# Shaping a nanobody against ribosomal protein bL21

How do you grip a surface that is both greasy and polar? That was the problem posed by this site on bL21, a protein of the bacterial large ribosomal subunit. Its strands carried aliphatic and aromatic side chains, which favor burial, beside a glutamine and an arginine, which need water or a polar partner.

The target sequence: MYAIIESGGMQFRVEPGLKLNVPRIQAEEGDPVKLDRVMLVADGEKVSVGNPLVEGASVDAQVVEHGRGSKITVYKRKKRKGYEKTIGHRQDYTRIEIKSINT

The starting nanobody: QVQLQESGGGLVQAGGSLRLSCKASGITGDIRMMTWYRQAPGKERELVALILNGVFIKTVDSVKGRFTISRDNVQNTVYLEMNNLKPEDTAVYYCNALPRGHTFFYWGQGTQVTVSS

In silico complex, binder last:
């Protein structure tokens, strides 16, 4: 059984026991988190597709930790003064563990 | 790096047909899932059709019987055949893909479909 969730403008395929990094969620380490934007639930051959969300579906997760990803270079090719300035940008993330998919 | 490119959008009269394509490049394995979404002005993006593991197909009720998703595994391309188009099908159509071994989806930039009455 797995679900497709949307979090932080990204979509993820999740299943119970999976640990993954998602865009930062406002929660404390160890807190339970309910992910209520479920786009699809698949249980064997039974596939429920949302319009846009699967009604009554949610995913329970637990916050493992918060962190910052690798520095992301912001590419600026079109400076009028003929130089490119590299600006470091880190994406904040929350690592979560998927506990259950509720339907 | 994974990149998706949609094509085939345009202006069509109601009752007409279009074929959208989404070509995936930069993939080192098979693609577990490919999906078509659409977003009309002022609305949330909605799923239209998907193909899972190259064989399981699901199409939402609003386009069932009119739209058909298919995949060319050799070209890493997914298609959306759209028939009997209606003005309410007007939207930007996006594809996304989940390559094997990845946990998040990659998105194309979208292609505009406009259906005139």

Every structure here, and every effect on binding, came from a computer's assessment of a predicted interface, not from measurement. Residues are numbered sequentially along each chain, without an antibody numbering scheme, and belong to the binder unless labelled as the target's. Each round of swaps was made in the working design, the best so far.

## 1. L52Y + L98F

We began with two leucines. L52, in CDR2, grazed target Y2, while L98, in CDR3, lay against target R13. L52Y + L98F made predicted binding much weaker, and the starting design stayed. The model could no longer place the binder reliably. The rings may have been too bulky, but we could not blame either individually.

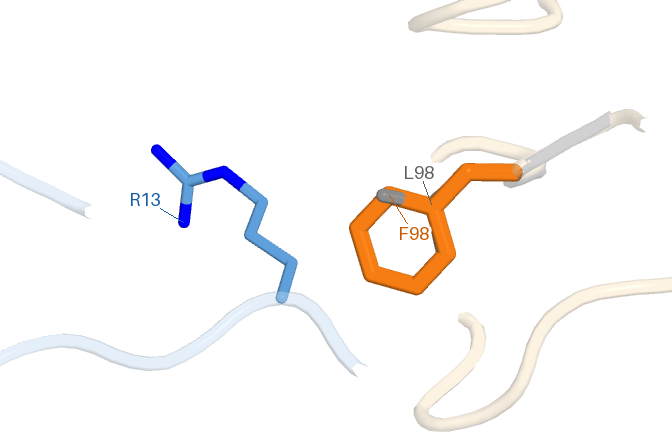
L98F beside target R13, overlaid on the earlier pose, with the old side chain gray, the new one orange and target residues blue. In every panel, a dashed line is a polar contact in that particular model; the text follows the consensus of the predictions, so the two can differ.

## 2. L98T

Next, the leucine against target R13 was changed on its own. The L98T substitution sharply reduced predicted affinity and was dropped. No dependable pose emerged. Threonine is shorter and more polar, so it may have failed to cover the hydrocarbon stem of the arginine.

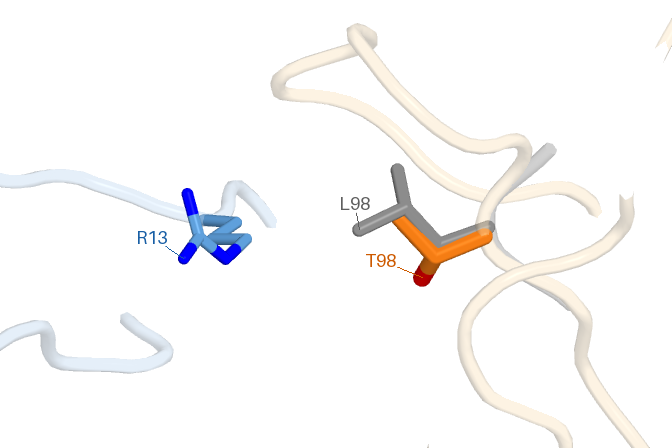
L98T beside target R13, overlaid on the earlier pose.

## 3. F105K

F105, in CDR3, touched target I4, Q11 and F12, and made a backbone hydrogen bond with target Q11. The model said F105K greatly weakened the interface, so phenylalanine stayed. The binder's placement became uncertain, plausibly because a flexible, charged chain was a poor substitute for a flat, nonpolar ring.

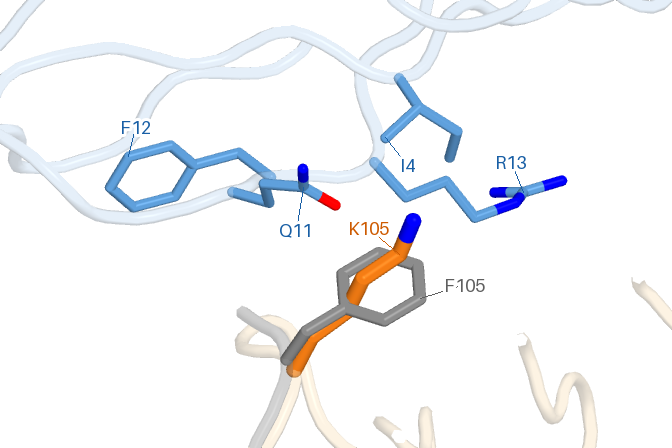
F105K with target I4, Q11, F12 and R13, overlaid on the earlier pose.

## 4. L50F

L50, in CDR2, only brushed target L40 and V49. It seemed from the prediction that L50F was highly unfavorable to binding, and it was discarded. There was no trustworthy pose to inspect. Perhaps the light contact had not meant there was room for a ring.

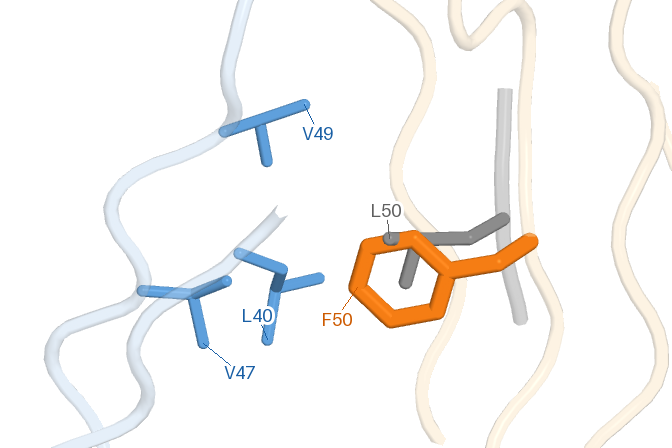
L50F near target L40, V47 and V49.

## 5. F105Y

This swap added just a hydroxyl to the ring lying against target I4, Q11 and F12. The F105Y mutation severely compromised predicted affinity, and we still had the starting design. The model found no convincing arrangement. A buried hydroxyl needs both space and a hydrogen-bond partner, and this spot may have offered neither.

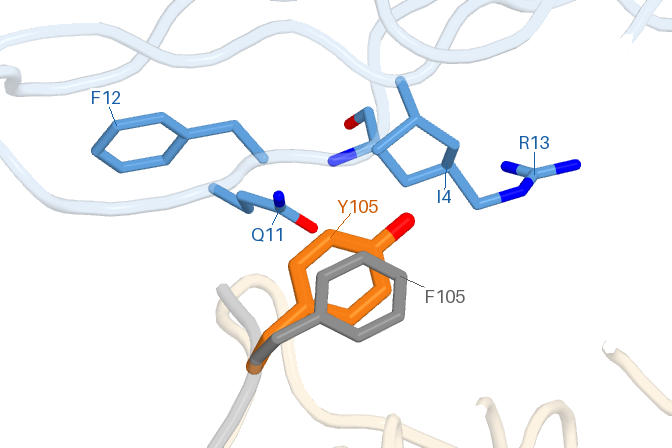
F105Y with target I4, Q11, F12 and R13, overlaid on the earlier pose.

## 6. F104V

The neighboring ring in CDR3, F104, rested on target M10 and F12. Given F104V, predicted binding rose greatly, and this became the working design. Valine kept only the contact with target F12, but T103 now reached that residue too, and F56 gained target V49. The smaller side chain probably let the binder settle better, and its branched shape suits an extended backbone.

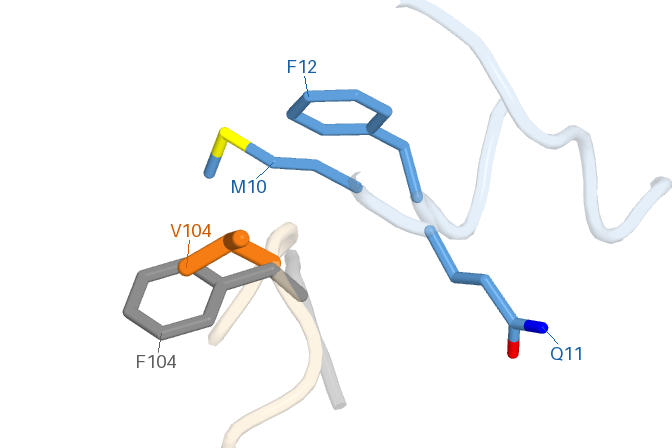
F104V beside target M10, Q11 and F12.

## 7. F105M

With V104 in place, F105 still lay against target I4, Q11 and F12. F105M made predicted binding far weaker and was not kept. The pose could not be pinned down. Methionine is nonpolar, which suggested that the ring's shape and rigidity mattered as well as its greasiness.

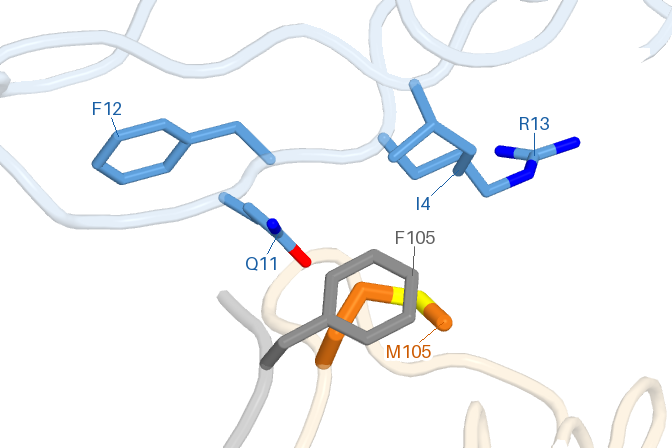
F105M beside target I4, Q11, F12 and R13.

## 8. F56L + K58H

Over in CDR2, F56 covered target V47 and V49, and K58 also leaned on target V49. The F56L + K58H substitutions greatly reduced predicted affinity, so both were dropped. No reliable complex was modelled. Both shortened the reach toward the target valines, a possible cause that we could not assign to either swap.

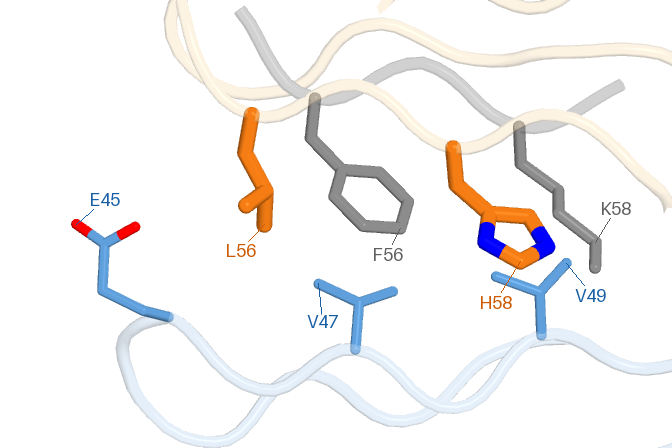
F56L + K58H near target E45, V47 and V49.

## 9. R32K + T103V

R32, in CDR1, held its positive charge near that of target R13. T103, in CDR3, touched target F12 and L20 and was hydrogen-bonded to target R13, backbone to backbone. The model said R32K + T103V strengthened the interface, and the pair entered the working design.

K32 still faced a like charge. V103 kept the backbone bond and now met target L18. Trading a hydroxyl for a methyl should suit such nonpolar neighbors, although neither swap was tested alone.

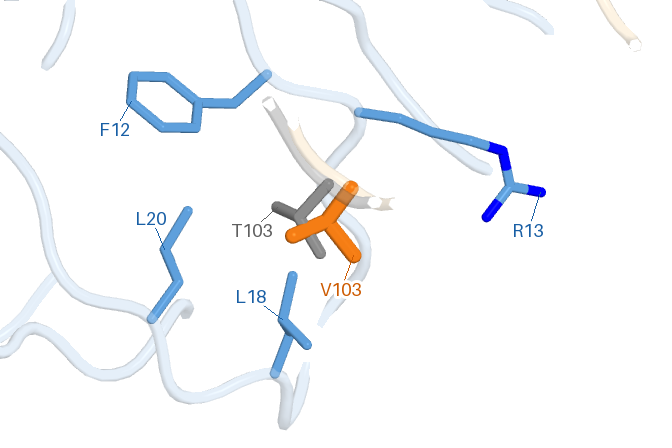
T103V among target F12, R13, L18 and L20.

## 10. V103I + F105Y

V103 touched target L18 and bonded to the backbone of target R13, while F105 lay on target I4, Q11 and F12. In the working design, V103I + F105Y seemed very unfavorable to predicted binding, and neither was retained. The pose became uncertain. F105Y had done similar damage alone, so we learned little about isoleucine.

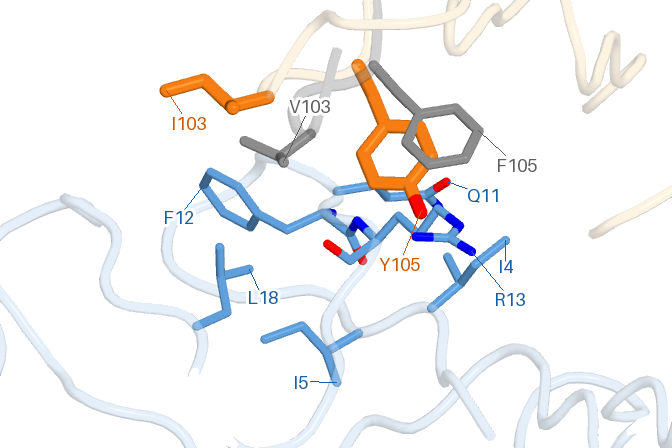
V103I + F105Y with target I4, I5, Q11, F12, R13 and L18, overlaid on the earlier pose.

## 11. V103D

This swap put an acid in place of the valine that touched target L18 and shared a backbone bond with target R13. The V103D mutation compromised predicted affinity, so valine stayed. Both contacts survived, but no salt bridge to the arginine appeared. The carboxylate probably paid for shedding water beside a leucine and got little back.

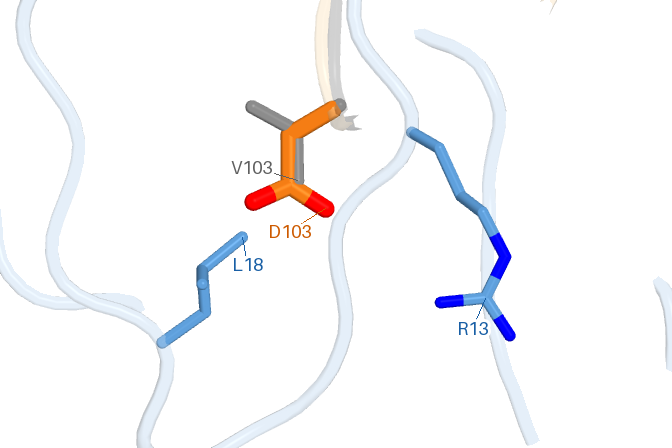
V103D beside target R13 and L18.

## 12. K32E

K32 still sat near the like charge of target R13. Given K32E, predicted binding rose, and glutamate joined the working design. E32 formed a salt bridge with the arginine, although framework E44 lost its own with target R37. Turning repulsion into attraction likely outweighed that loss.

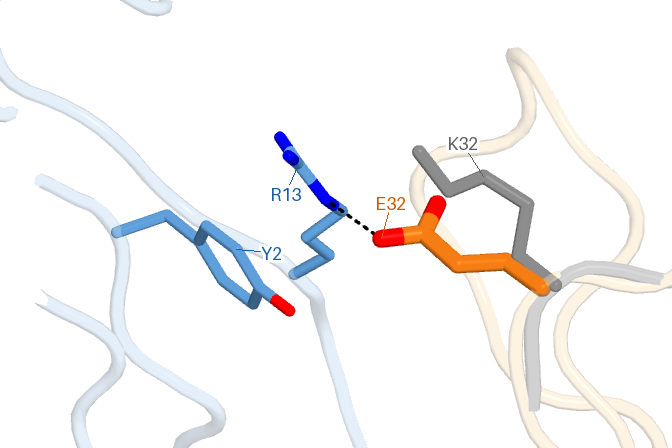
K32E near target Y2 and R13.

## 13. L52V

By now, L52 in CDR2 was resting on target V47. L52V made predicted binding much weaker and was set aside. Valine merely skimmed target Y2, and L50 lost target V49, though the bridge from E44 to target R37 returned. Leucine's extra length apparently helped seat CDR2 on the target valines.

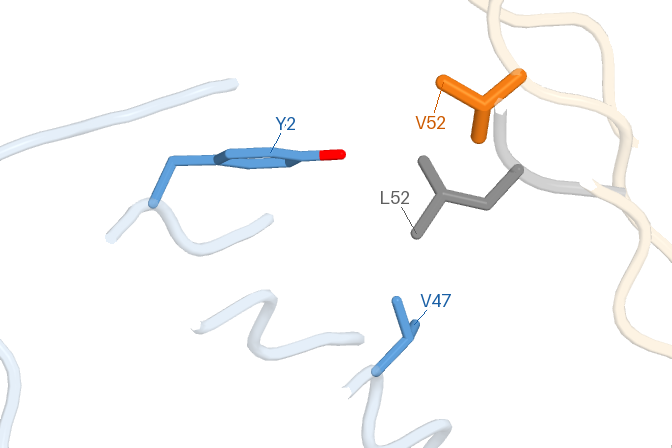
L52V near target Y2 and V47.

## 14. E32Q + K58W

E32 formed the salt bridge to target R13, and K58 touched target V49. The E32Q + K58W substitutions were roughly neutral for predicted affinity, so the working design stood. Q32 hydrogen-bonded to target Y2, W58 spanned target V49 and N51, and M33 picked up target L40. These gains may have offset the lost bridge, but the two swaps could not be separated.

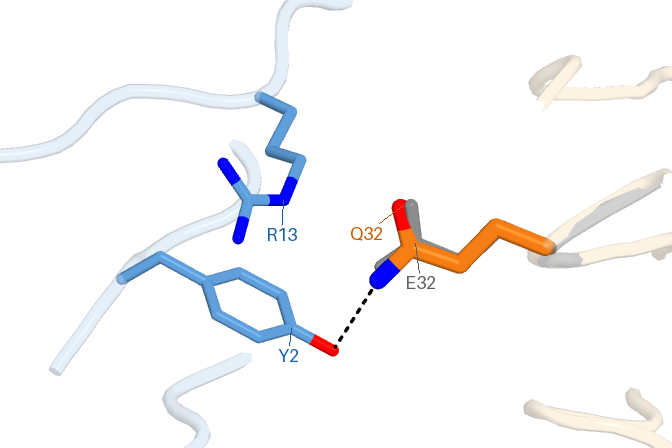
E32Q near target Y2 and R13.

## 15. V104A + F105N

V104 touched target F12, which F105 contacted along with target I4 and Q11. The model said V104A + F105N badly weakened the interface, and both were rejected. It offered no credible placement. The pair removed much of CDR3's nonpolar surface, but given the earlier results at 105, asparagine alone might have explained the loss.

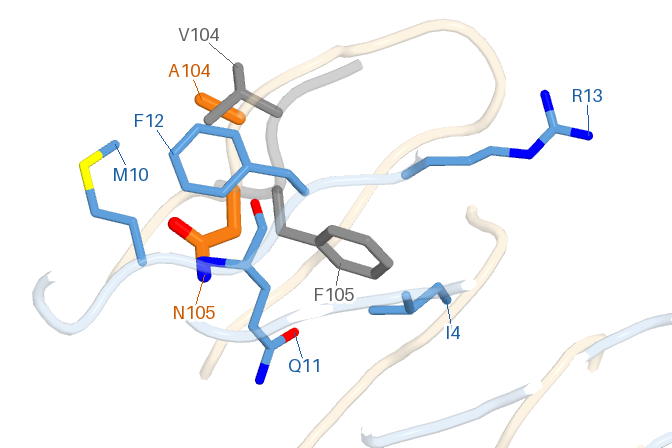
V104A + F105N with target I4, M10, Q11, F12 and R13.

## 16. F56G

This swap removed the side chain covering target V47 and V49. By the prediction, F56G seemed unfavorable to binding, and the ring stayed.

Glycine made no lasting contact. L50 and L52 came off the target valines, and E32 lost its bridge to target R13. Meanwhile, L47 took up target V49, V55 took up target V47, and E44 paired with target R37. That rearrangement may have cushioned the loss, though the contacts did not explain why F56L + K58H had fallen further.

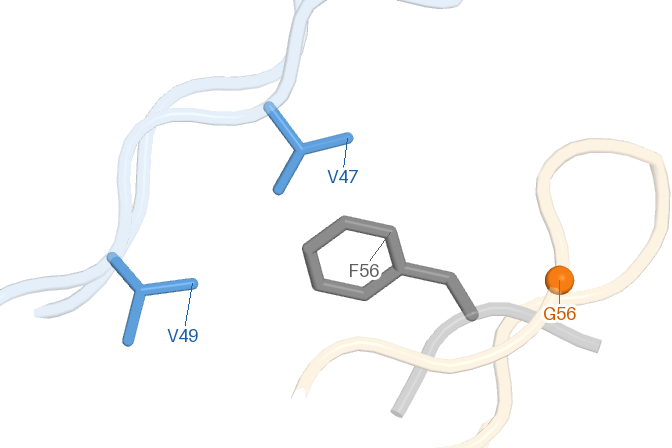
F56G near target V47 and V49.

## 17. L52A

Here the leucine on target V47 was cut back to a methyl group. The L52A mutation heavily compromised predicted affinity and was not carried forward. Alanine held no consistent contact, and both L50 and F56 lost target V49, which L47 picked up. As with valine, shortening this side chain appeared to unsettle its neighbors.

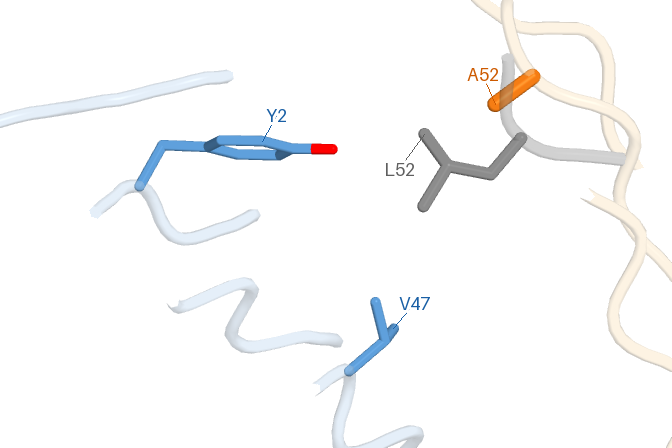
L52A near target Y2 and V47.

## 18. F105K

Lysine was tried again, now in the current working design, in place of the ring on target I4, Q11 and F12. Given F105K, predicted binding dropped steeply, and phenylalanine remained.

This time we had a pose to read. K105 touched target I4 and Q11, kept the backbone bond and added another hydrogen bond to that glutamine, while M33 gained target L40. But K105 missed target F12, and N96 lost its hydrogen bond to target Q11. The new contacts apparently could not replace the ring's.

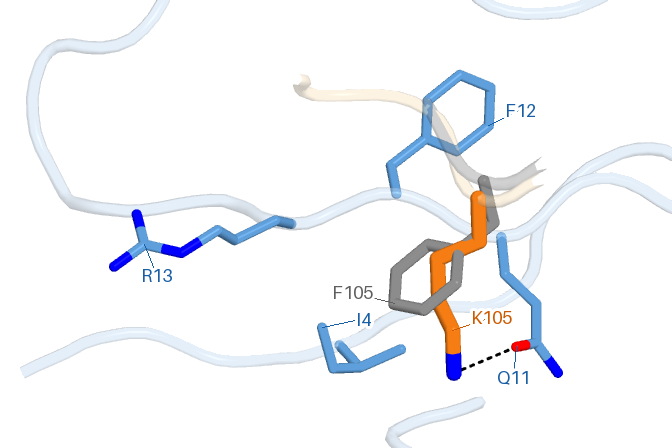
F105K beside target I4, Q11, F12 and R13.

## 19. L50I + F105M

L50 now sat against target V49, and F105 against target I4, Q11 and F12. L50I + F105M made predicted binding far weaker, leaving the working design unchanged. I50 kept target V49. M105 kept target I4, Q11 and the backbone bond but, like lysine, missed target F12. That made methionine the likelier cause, though isoleucine was never tested alone.

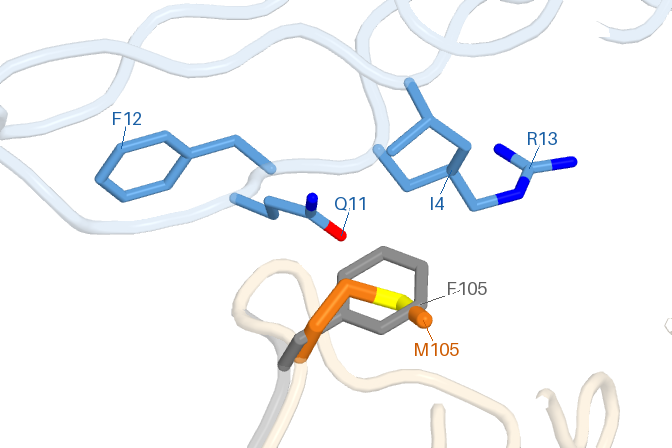
F105M beside target I4, Q11, F12 and R13.

## What the target asked of a binder

The best overall was design 12, which differed from the start by R32E + T103V + F104V. Its interface was modelled with confidence, and its predicted binding was far stronger than the starting nanobody's.

Its sequence: QVQLQESGGGLVQAGGSLRLSCKASGITGDIEMMTWYRQAPGKERELVALILNGVFIKTVDSVKGRFTISRDNVQNTVYLEMNNLKPEDTAVYYCNALPRGHVVFYWGQGTQVTVSS

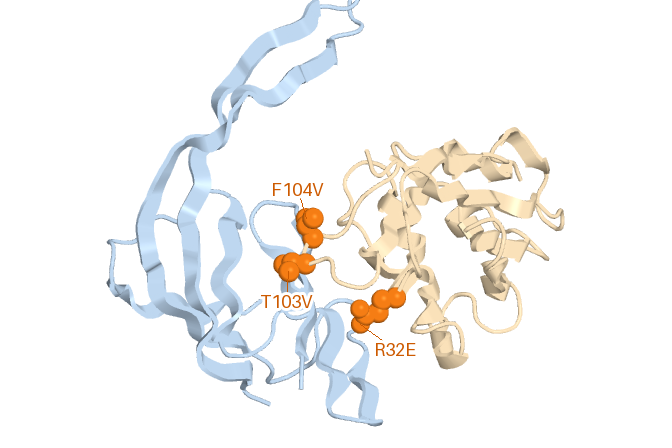
The final complex, with the target pale blue, the binder pale orange and the side chains that differ from the start as orange spheres.

The predictions favored a CDR3 held to target Q11 and R13 by backbone hydrogen bonds, with closely fitted nonpolar side chains. That meant valine at 103 against target F12, L18 and L20, valine at 104 against target F12, and above all phenylalanine at 105 across target I4, Q11 and F12. Leucine at 98 covered target R13, and glutamate at 32 answered its charge better than lysine did. Y37 and N96 hydrogen-bonded to target Q11, though neither was varied.

On target V47 and V49, the predictions favored leucines at 50 and 52 and phenylalanine at 56, with lysine alongside at 58. They argued against a ring at 50, shorter side chains at 52 or 56, threonine at 98, an acid at 103, the original ring at 104, and every replacement tried at 105.